Designing a minibinder against a TerB family protein

The target is a TerB family tellurite resistance protein from a Cytophagales bacterium.

Target sequence: MATTQIRVLIQLAMIDGELAEAEQKALHDIAKRHGLSTADIEEIMAENSAQGPELGDLSDDDKFEYMYSLVQLMKVDGRMKEPEIKFVTSLATRLGYDEAVLFELVTKVHNDTSIEMDREVLKRKVQSYLK

Starting binder: SEEEEEEEEEEEEEFLTWLVLLLIRYLRRRDDDPEIRELVEALRRALEEGDYEAMIEVLRELRRRVGNDHARRFIADALAAAEPLAELERRR

Structure prediction before any mutation:
């Protein structure tokens, strides 16, 4: 179940204000594929409006955890199409990353079939894409 | 099983689609060279048509022309993903 990653997705989507219609659609399409109803999504959004983090409060390590969760979601979902790829790319850039970070992470995660990923090595690589 | 083979093929096709879309966005934002822009559009058309052999040809030409080491590495990754799919297509 990717519910944890979906909560992270919603958190990131809301970190800098309102979602555009295309972004709302992408979020709902992804979340529904993973078994969340519209009501579930609205509840998580409401919780995040009350208590969500602000961009200025995120450390580099916090940003890495968001990126890791996004890539895990992409892998578990496996069915993201162009509008959803555009959406997750925009979330990475909102965190301050060069958009190339997703290419690196997607390739690394896809090719690691049976081997535990060294989290510290991955973190250093991801953080090198911060501007 | 046949179902497992179809799922693996679909997974690799989606992975390639993600790599190519990410590469297109990367190049469009960084490279104003008209020849590269034309190749990026050809790459998008090959993706839309599912023409893996055309995609490989375009990716090889892009690799020759880009001056950025990151872009060359990304193109190499996309080629590595595309070649098995082109081989499967030829065997059908």
């Amino acid at each position: 179940m990717a519910t944890t990653q979906i909560r992270v997705l919603i958190q990131l989507a809301m970190i800098d204000g309102e979602l555009a219609e295309a972004e709302q659609k992408a979020l709902h399409d992804i979340a529904k594929r993973h078994g969340l109803s519209t009501a579930d999504i609205e509840e998580i959004m409401a919780e995040n409006s009350a208590q969500g983090p602000e961009l200025g409060d995120l450390s580099d390590d916090d940003k890495f955890e968001y990126m890791y969760s996004l890539v895990q979601l992409m892998k578990v979902d496996g069915r993201m199409k162009e509008p959803e790829i555009k959406f997750v790319t925009s979330l990475a850039t909102r965190l301050g990353y060069d958009e190339a970070v997703l290419f690196e992470l997607v390739t690394k995660v896809h090719n690691d079939t049976s081997i535990e990923m060294d989290r510290e090595v991955l973190k250093r690589k991801v953080q090198s894409y911060l501007k | 099983s046949e179902e497992e083979e179809e799922e693996e093929e679909e997974e690799e096709e989606e992975f390639l689609t993600w790599l190519v879309l990410l590469l297109i966005r990367y190049l469009r934002r960084r490279d104003d060279d008209p020849e590269i822009r034309e190749l990026v559009e050809a790459l998008r058309r090959a993706l839309e048509e599912g023409d893996y052999e055309a995609m490989i040809e375009v990716l090889r030409e892009l690799r020759r022309r880009v001056g950025n080491d990151h872009a060359r590495r990304f193109i190499a990754d996309a080629l590595a993903a595309a070649e098995p799919l082109a081989e499967l297509e030829r065997r059908r």

Every structure and every verdict on binding here comes from computation, not measurement.

Trial 1. Q: The binder's Tyr26 rests on the target's Ala100, and its Arg73 forms a salt bridge with the target's Glu104. What does Y26F/R73K do? A: Predicted affinity falls, so the starting design stays. Phe26 only grazes Glu99 and Ala100, and Lys73 hardly reaches Glu104. Removing a hydroxyl and shortening a charged side chain may loosen this patch, though either mutation could be responsible.

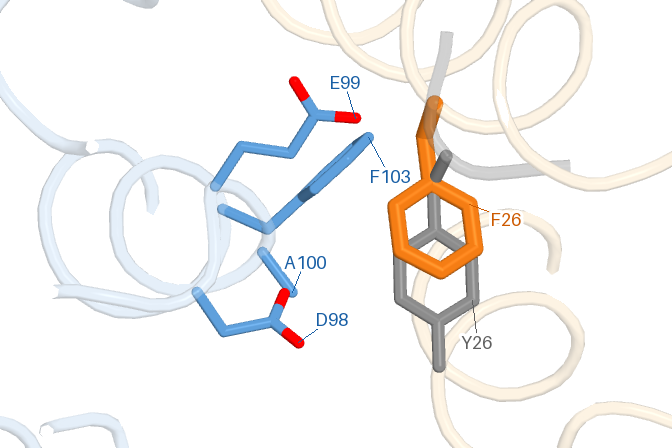
Y26F near the target's Glu99, Ala100 and Phe103, with the old side chain gray, the new one orange and target residues blue. Each close-up shows one of several predicted models, with close polar atoms joined by dashes; the text counts only contacts that most of the models share.

Trial 2. Q: Binder Trp18 lies against the target's Met74 and Gly78, and Leu22 against Ile85, Leu102 and Phe103. How does W18F/L22W fare? A: It ranks far lower, and the complex cannot be modelled with confidence. Tryptophan may be too bulky for the hydrophobic space that Leu22 fills.

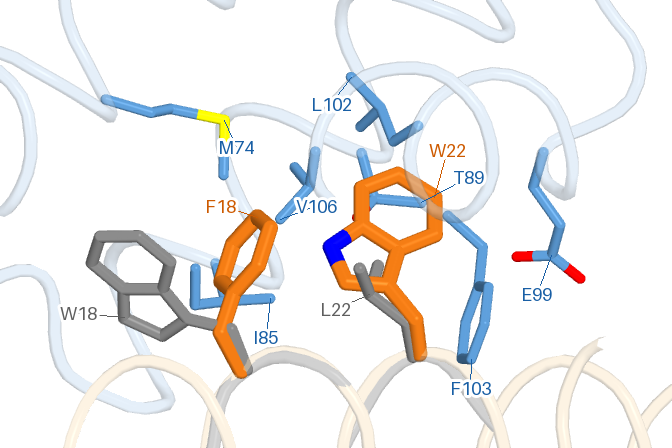
W18F/L22W laid onto the earlier design's pose, near target Met74, Ile85, Leu102 and Phe103.

Trial 3. Q: Binder Glu11 just brushes the target's His110, while Tyr26 sits on Ala100. What follows from E11Q/Y26W? A: The pair is computed to be unfavorable. Gln11 stays at the margin, and Trp26 covers both Glu99 and Ala100. The contacts do not explain the decline.

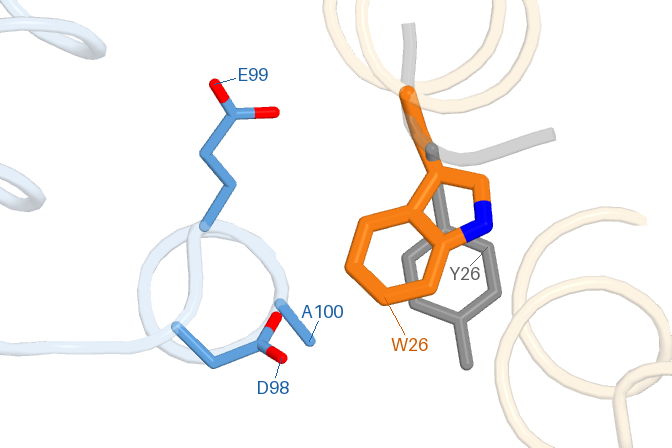
Y26W beside target Asp98, Glu99 and Ala100.

Trial 4. Q: Binder Leu23 skims the target's Phe103, and Phe74 packs against Ala100 and Phe103. What happens with L23I/F74E? A: Predicted affinity falls, and no reliable pose emerges. A plausible cause is that Glu74 puts a negative charge on a nonpolar patch, close to the target's acidic Glu104.

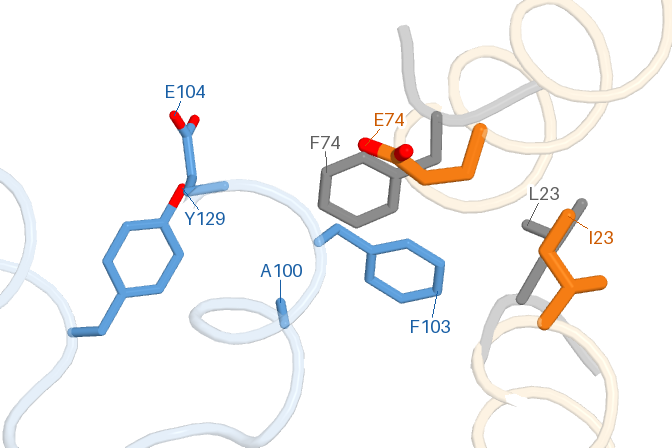
L23I/F74E near target Ala100, Phe103 and Glu104.

Trial 5. Q: Binder Phe15 covers the target's Val106, Thr107 and His110, and Leu22 meets Ile85, Leu102 and Phe103. Where does F15G/L22E rank? A: Far lower, with the binder's placement uncertain. Glycine removes the ring and tends to destabilize helices, while glutamate is costly to bury among hydrophobic residues. Either could undo the interface.

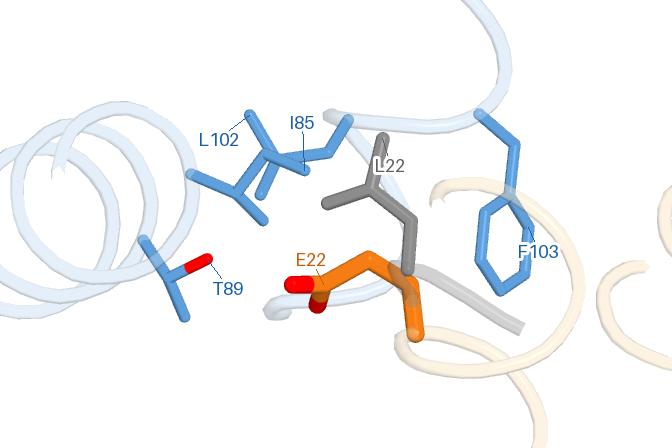
L22E among target Ile85, Leu102 and Phe103.

Trial 6. Q: Binder Trp18 touches the target's Met74 and Gly78, and Asp77 touches Phe103. What is the effect of W18T/D77E? A: Predicted affinity rises sharply, making this the best design so far, and both mutations carry forward. Thr18 packs against Val106, and the longer Glu77 reaches Thr107 as well as Phe103. Binder Leu22 now meets the target's Met74, although binder Arg44 loses its salt bridge to Glu82. The smaller residue at 18 may let the helix settle closer, but neither mutation is tested alone.

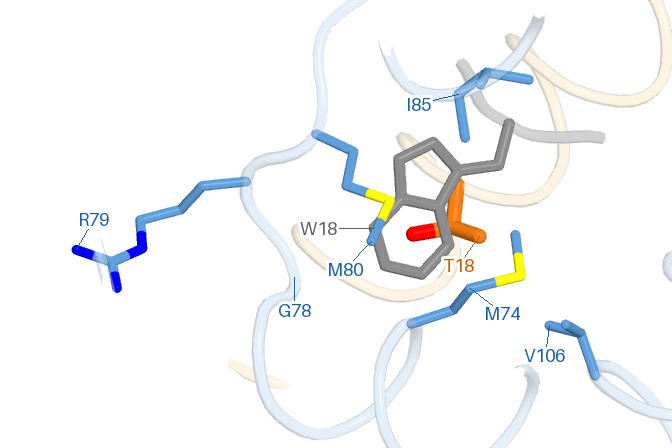
W18T near target Met74, Gly78 and Val106.

Trial 7. Q: In this new design, binder Arg25 lies along the target's Lys86 and Thr89, and Phe74 against Ala100, Phe103 and Glu104. What does R25Y/F74Y bring? A: The variant ranks lower than the best design so far. Tyr25 keeps arginine's partners, but Tyr74 retains only Phe103. Binder Tyr26 also leaves Ala100, and Arg30 loses its salt bridge to Asp98. These losses cannot be pinned on one mutation.

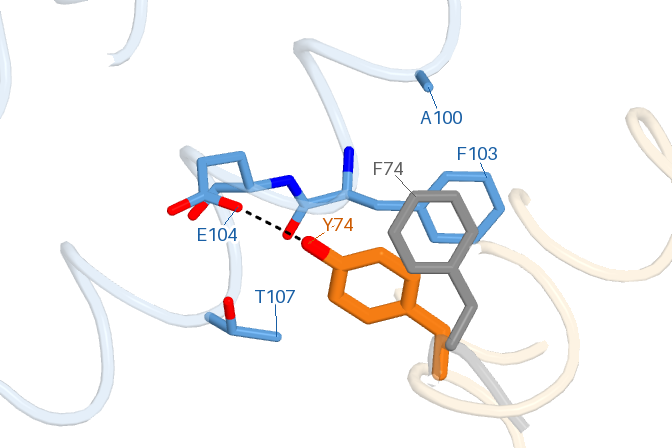
F74Y beside target Ala100, Phe103 and Glu104.

Trial 8. Q: Binder Leu21 packs against the target's Lys81, Glu82 and Ile85, and Arg25 against Lys86 and Thr89. How does L21V/R25Y compare? A: Predicted affinity falls steeply. Val21 no longer reaches Lys81, while Tyr25 adds Ile85. Valine may be too short here, and R25Y, now in two unfavorable pairs, may share the blame.

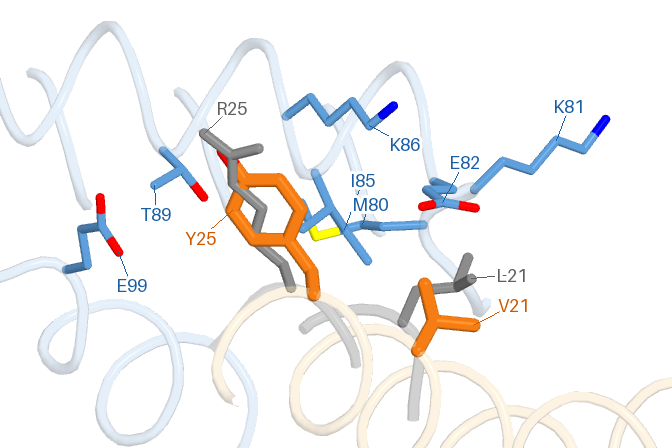
L21V/R25Y near target Lys81, Glu82, Ile85 and Lys86.

Trial 9. Q: Binder Leu19 leans on the target's Phe103, and Arg73 pairs with Glu104. What comes of L19D/R73N? A: The change is computed to be strongly unfavorable, leaving no trustworthy pose. The likelier culprit is Asp19, which replaces hydrophobic packing with a charge against an aromatic ring.

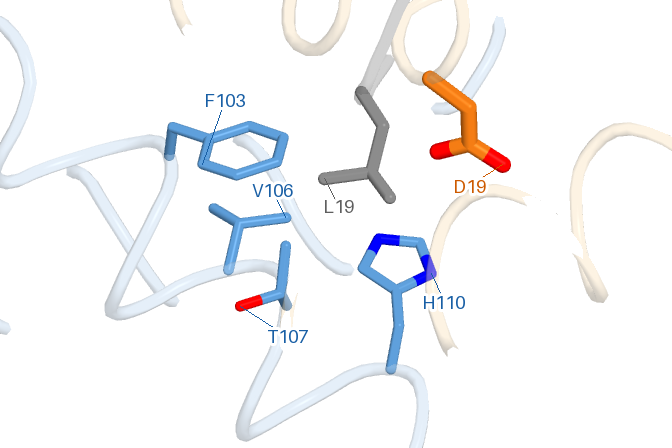
L19D near target Phe103, Val106 and Thr107.

Trial 10. Q: Binder Leu23 is at the fringe of the target's Phe103, and Arg25 contacts Lys86 and Thr89. What about L23W/R25S? A: This design ranks lower. Trp23 packs onto Phe103, but Ser25 makes only glancing contacts, and binder Phe74 leaves Ala100. Serine may be too small to cover this surface, or the tryptophan may disturb its neighbors.

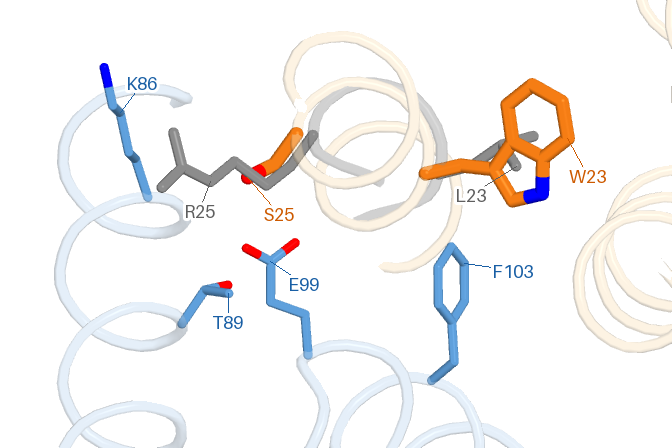
L23W/R25S near target Lys86, Thr89 and Phe103.

Trial 11. Q: Binder Arg25 rests on the target's Lys86 and Thr89, and Arg73 bridges to Glu104. What does R25Q/R73Y change? A: Predicted affinity holds about level, and the trial 6 design remains the best so far. Gln25 hydrogen bonds to Thr89, while Tyr73 merely brushes Glu104 and Lys108. Either the salt bridge matters little or the glutamine makes up for it.

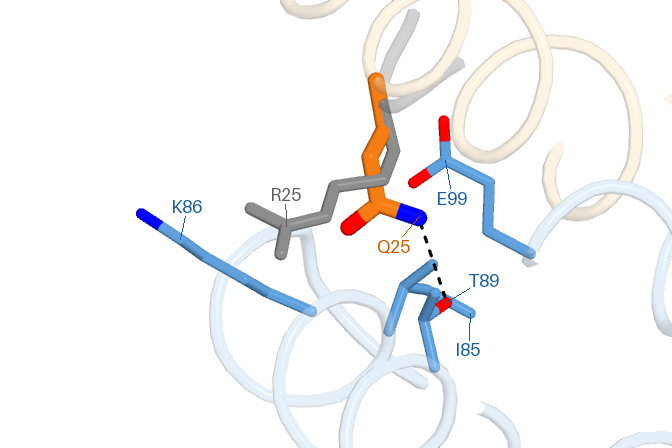
R25Q beside target Ile85, Lys86 and Thr89.

Trial 12. Q: Binder Thr18 touches the target's Val106, and Leu22 sits among Met74, Ile85, Leu102, Phe103 and Val106. How does T18M/L22E do? A: It ranks far lower, without a dependable pose. As in trial 5, a charge in this hydrophobic pocket is the probable cause. The longer Met18 might also crowd the interface.

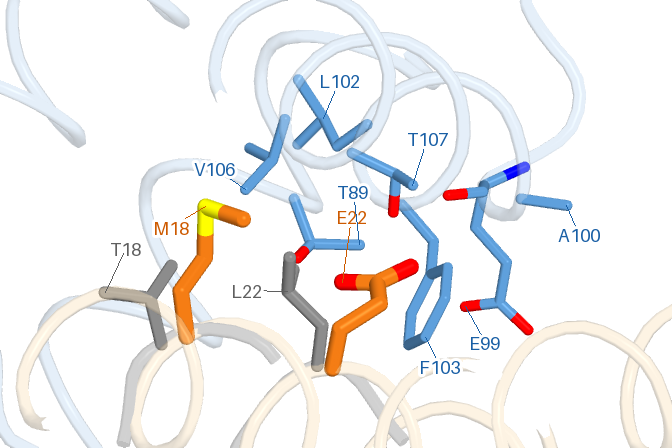
T18M/L22E laid onto the earlier design's pose, near target Leu102, Phe103 and Val106.

Trial 13. Q: Binder Phe15 spans the target's Val106, Thr107 and His110, and Arg73 pairs with Glu104. What results from F15T/R73F? A: There is a large fall in predicted affinity. Thr15 trades that packing for a hydrogen bond to Lys75, binder Glu12 loses its bond to His110, and Phe73 scarcely meets Glu104. Since an aromatic at 73 is tolerated in trial 11, losing the ring at 15 probably matters more.

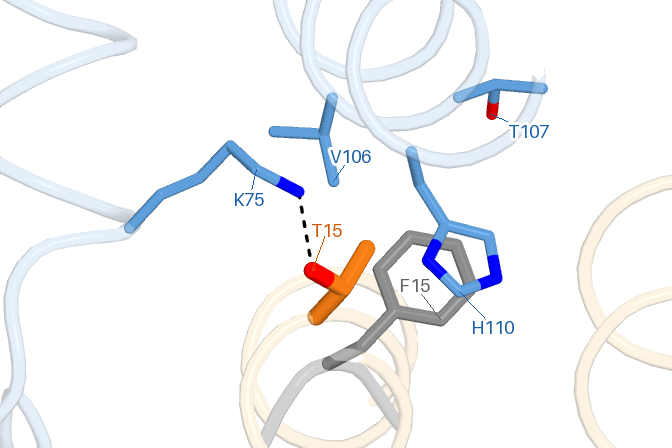
F15T near target Lys75, Val106, Thr107 and His110.

Trial 14. Q: Binder Glu12 hydrogen bonds to the target's His110, and Leu21 lies on Lys81, Glu82 and Ile85. How is E12D/L21F judged? A: It is computed to be unfavorable. Phe21 keeps leucine's partners, but Asp12 makes only faint contact with His110. Aspartate has the same charge as glutamate yet appears too short for the hydrogen bond.

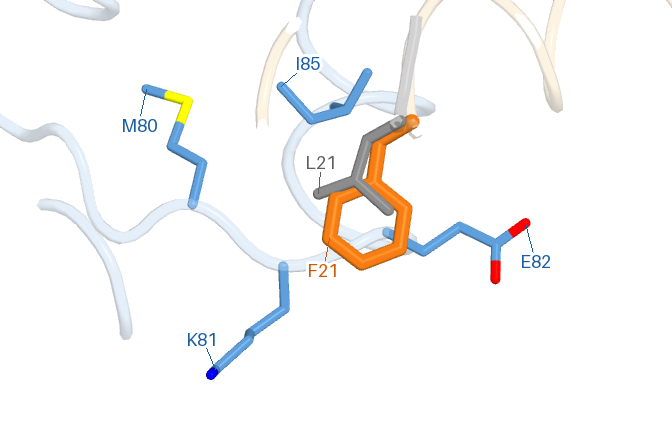
L21F against target Lys81, Glu82 and Ile85.

Trial 15. Q: Binder Thr17 has no lasting contact with the target, and Arg25 lies on Lys86 and Thr89. What does T17Q/R25V do? A: Predicted affinity rises, and both mutations join the best design so far. Gln17 is long enough to hydrogen bond to the backbone of the target's Met80, in a loop. Val25 packs against Ile85 and Lys86. Removing a positive charge beside Lys86 may help, but the tyrosine, serine and glutamine variants also do that without a gain, so valine's compact fit or the new bond is the likelier reason.

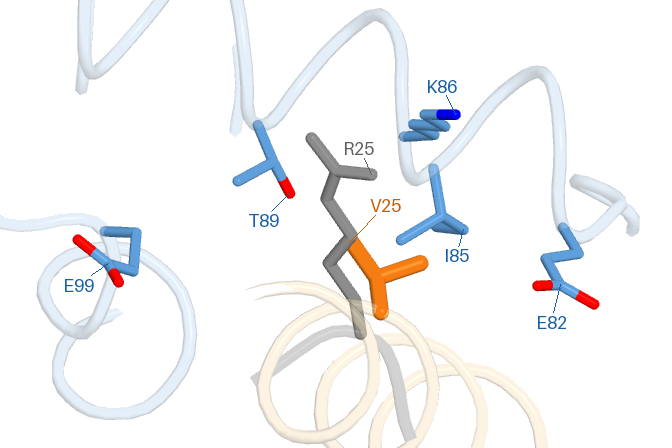
R25V beside target Ile85, Lys86 and Thr89.

Trial 16. Q: Binder Leu19 and Phe74 both touch the target's Phe103, and Phe74 also meets Ala100. Where does L19Y/F74Y rank? A: Higher, so it becomes the best design so far with both mutations kept. Both tyrosines pack against Phe103, and binder Arg28 gains contact with Glu82, while the Arg73 salt bridge disappears. Aromatic packing around Phe103 may account for the gain. F74Y is also in the unfavorable trial 7, so its value may depend on the accompanying mutations.

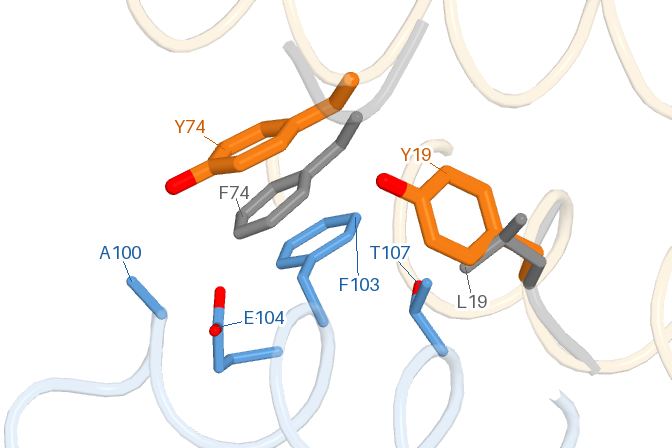
L19Y/F74Y around target Ala100, Phe103 and Thr107.

Trial 17. Q: Binder Glu12 bonds to the target's His110, and Glu14 grazes Gly78. What happens with E12T/E14A? A: Predicted affinity falls a long way. Thr12 has no persistent partner, and Ala14 packs against Arg79. Binder Phe15 loses Val106 and His110, and Leu22 loses the target's Met74. New contacts with the loop apparently cannot replace these, and Glu12 may help hold this end of the helix in place.

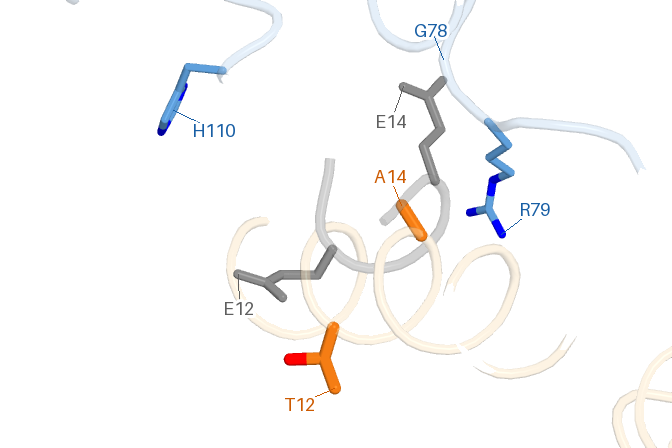
E12T/E14A near target Gly78, Arg79 and His110.

Trial 18. Q: Binder Phe15 packs against the target's Val106, Thr107 and His110, and Arg29 forms a salt bridge with Glu99. How does F15I/R29W fare? A: It ranks far lower, and the binder shifts on the target. Trp29 spreads over Thr89, Ser90, Thr93 and Glu99, but Ile15 has no stable contact, and binder Glu12, Thr18 and Tyr19 lose their partners. Hydrophobicity alone seems insufficient at 15, though the bulky Trp29 could also drive the shift.

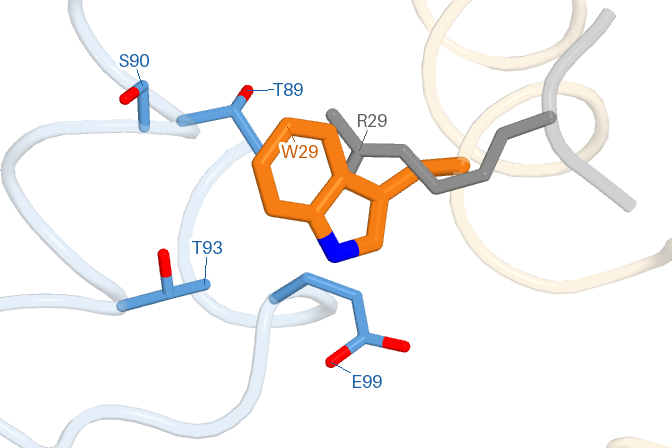
R29W beside target Thr89, Ser90, Thr93 and Glu99.

The best design overall comes from trial 16 and carries T17Q/W18T/L19Y/R25V/F74Y/D77E. It ranks far higher than the start, and its interface is predicted with confidence.

Final binder: SEEEEEEEEEEEEEFLQTYVLLLIVYLRRRDDDPEIRELVEALRRALEEGDYEAMIEVLRELRRRVGNDHARRYIAEALAAAEPLAELERRR

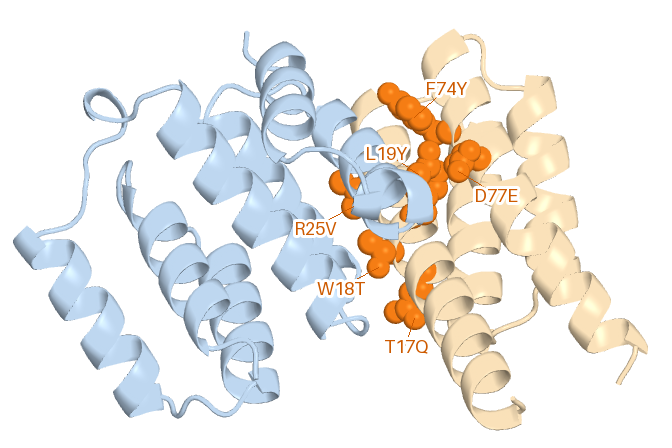
The final complex, with the target pale blue, the binder pale orange and side chains that differ from the start as orange spheres.

What does this target want? The predictions favor a helix that lays leucine at binder position 22 into the hydrophobic pocket of the target's Met74, Ile85, Leu102, Phe103 and Val106. They also favor phenylalanine at 15 over Val106, Thr107 and His110, leucine at 21 against Ile85, compact residues at 18 and 25, and tyrosines at 19 and 74 around Phe103.

At the edges, the preferred polar side chains are those with enough reach: binder Glu12 to His110 and Gln17 to the Met80 backbone. Binder Arg28 pairs with Glu82, and Arg29 and Arg30 with Glu99, beside Tyr26. The salt bridge to Glu104 appears dispensable.

The predictions argue against acidic residues at binder positions 19, 22 and 74, tryptophan at 22, shortening Glu12 and removing the ring at 15. Because all mutations are tried in pairs, these preferences are inferences, best supported at 15 and 22, where every replacement accompanies a large fall in predicted affinity.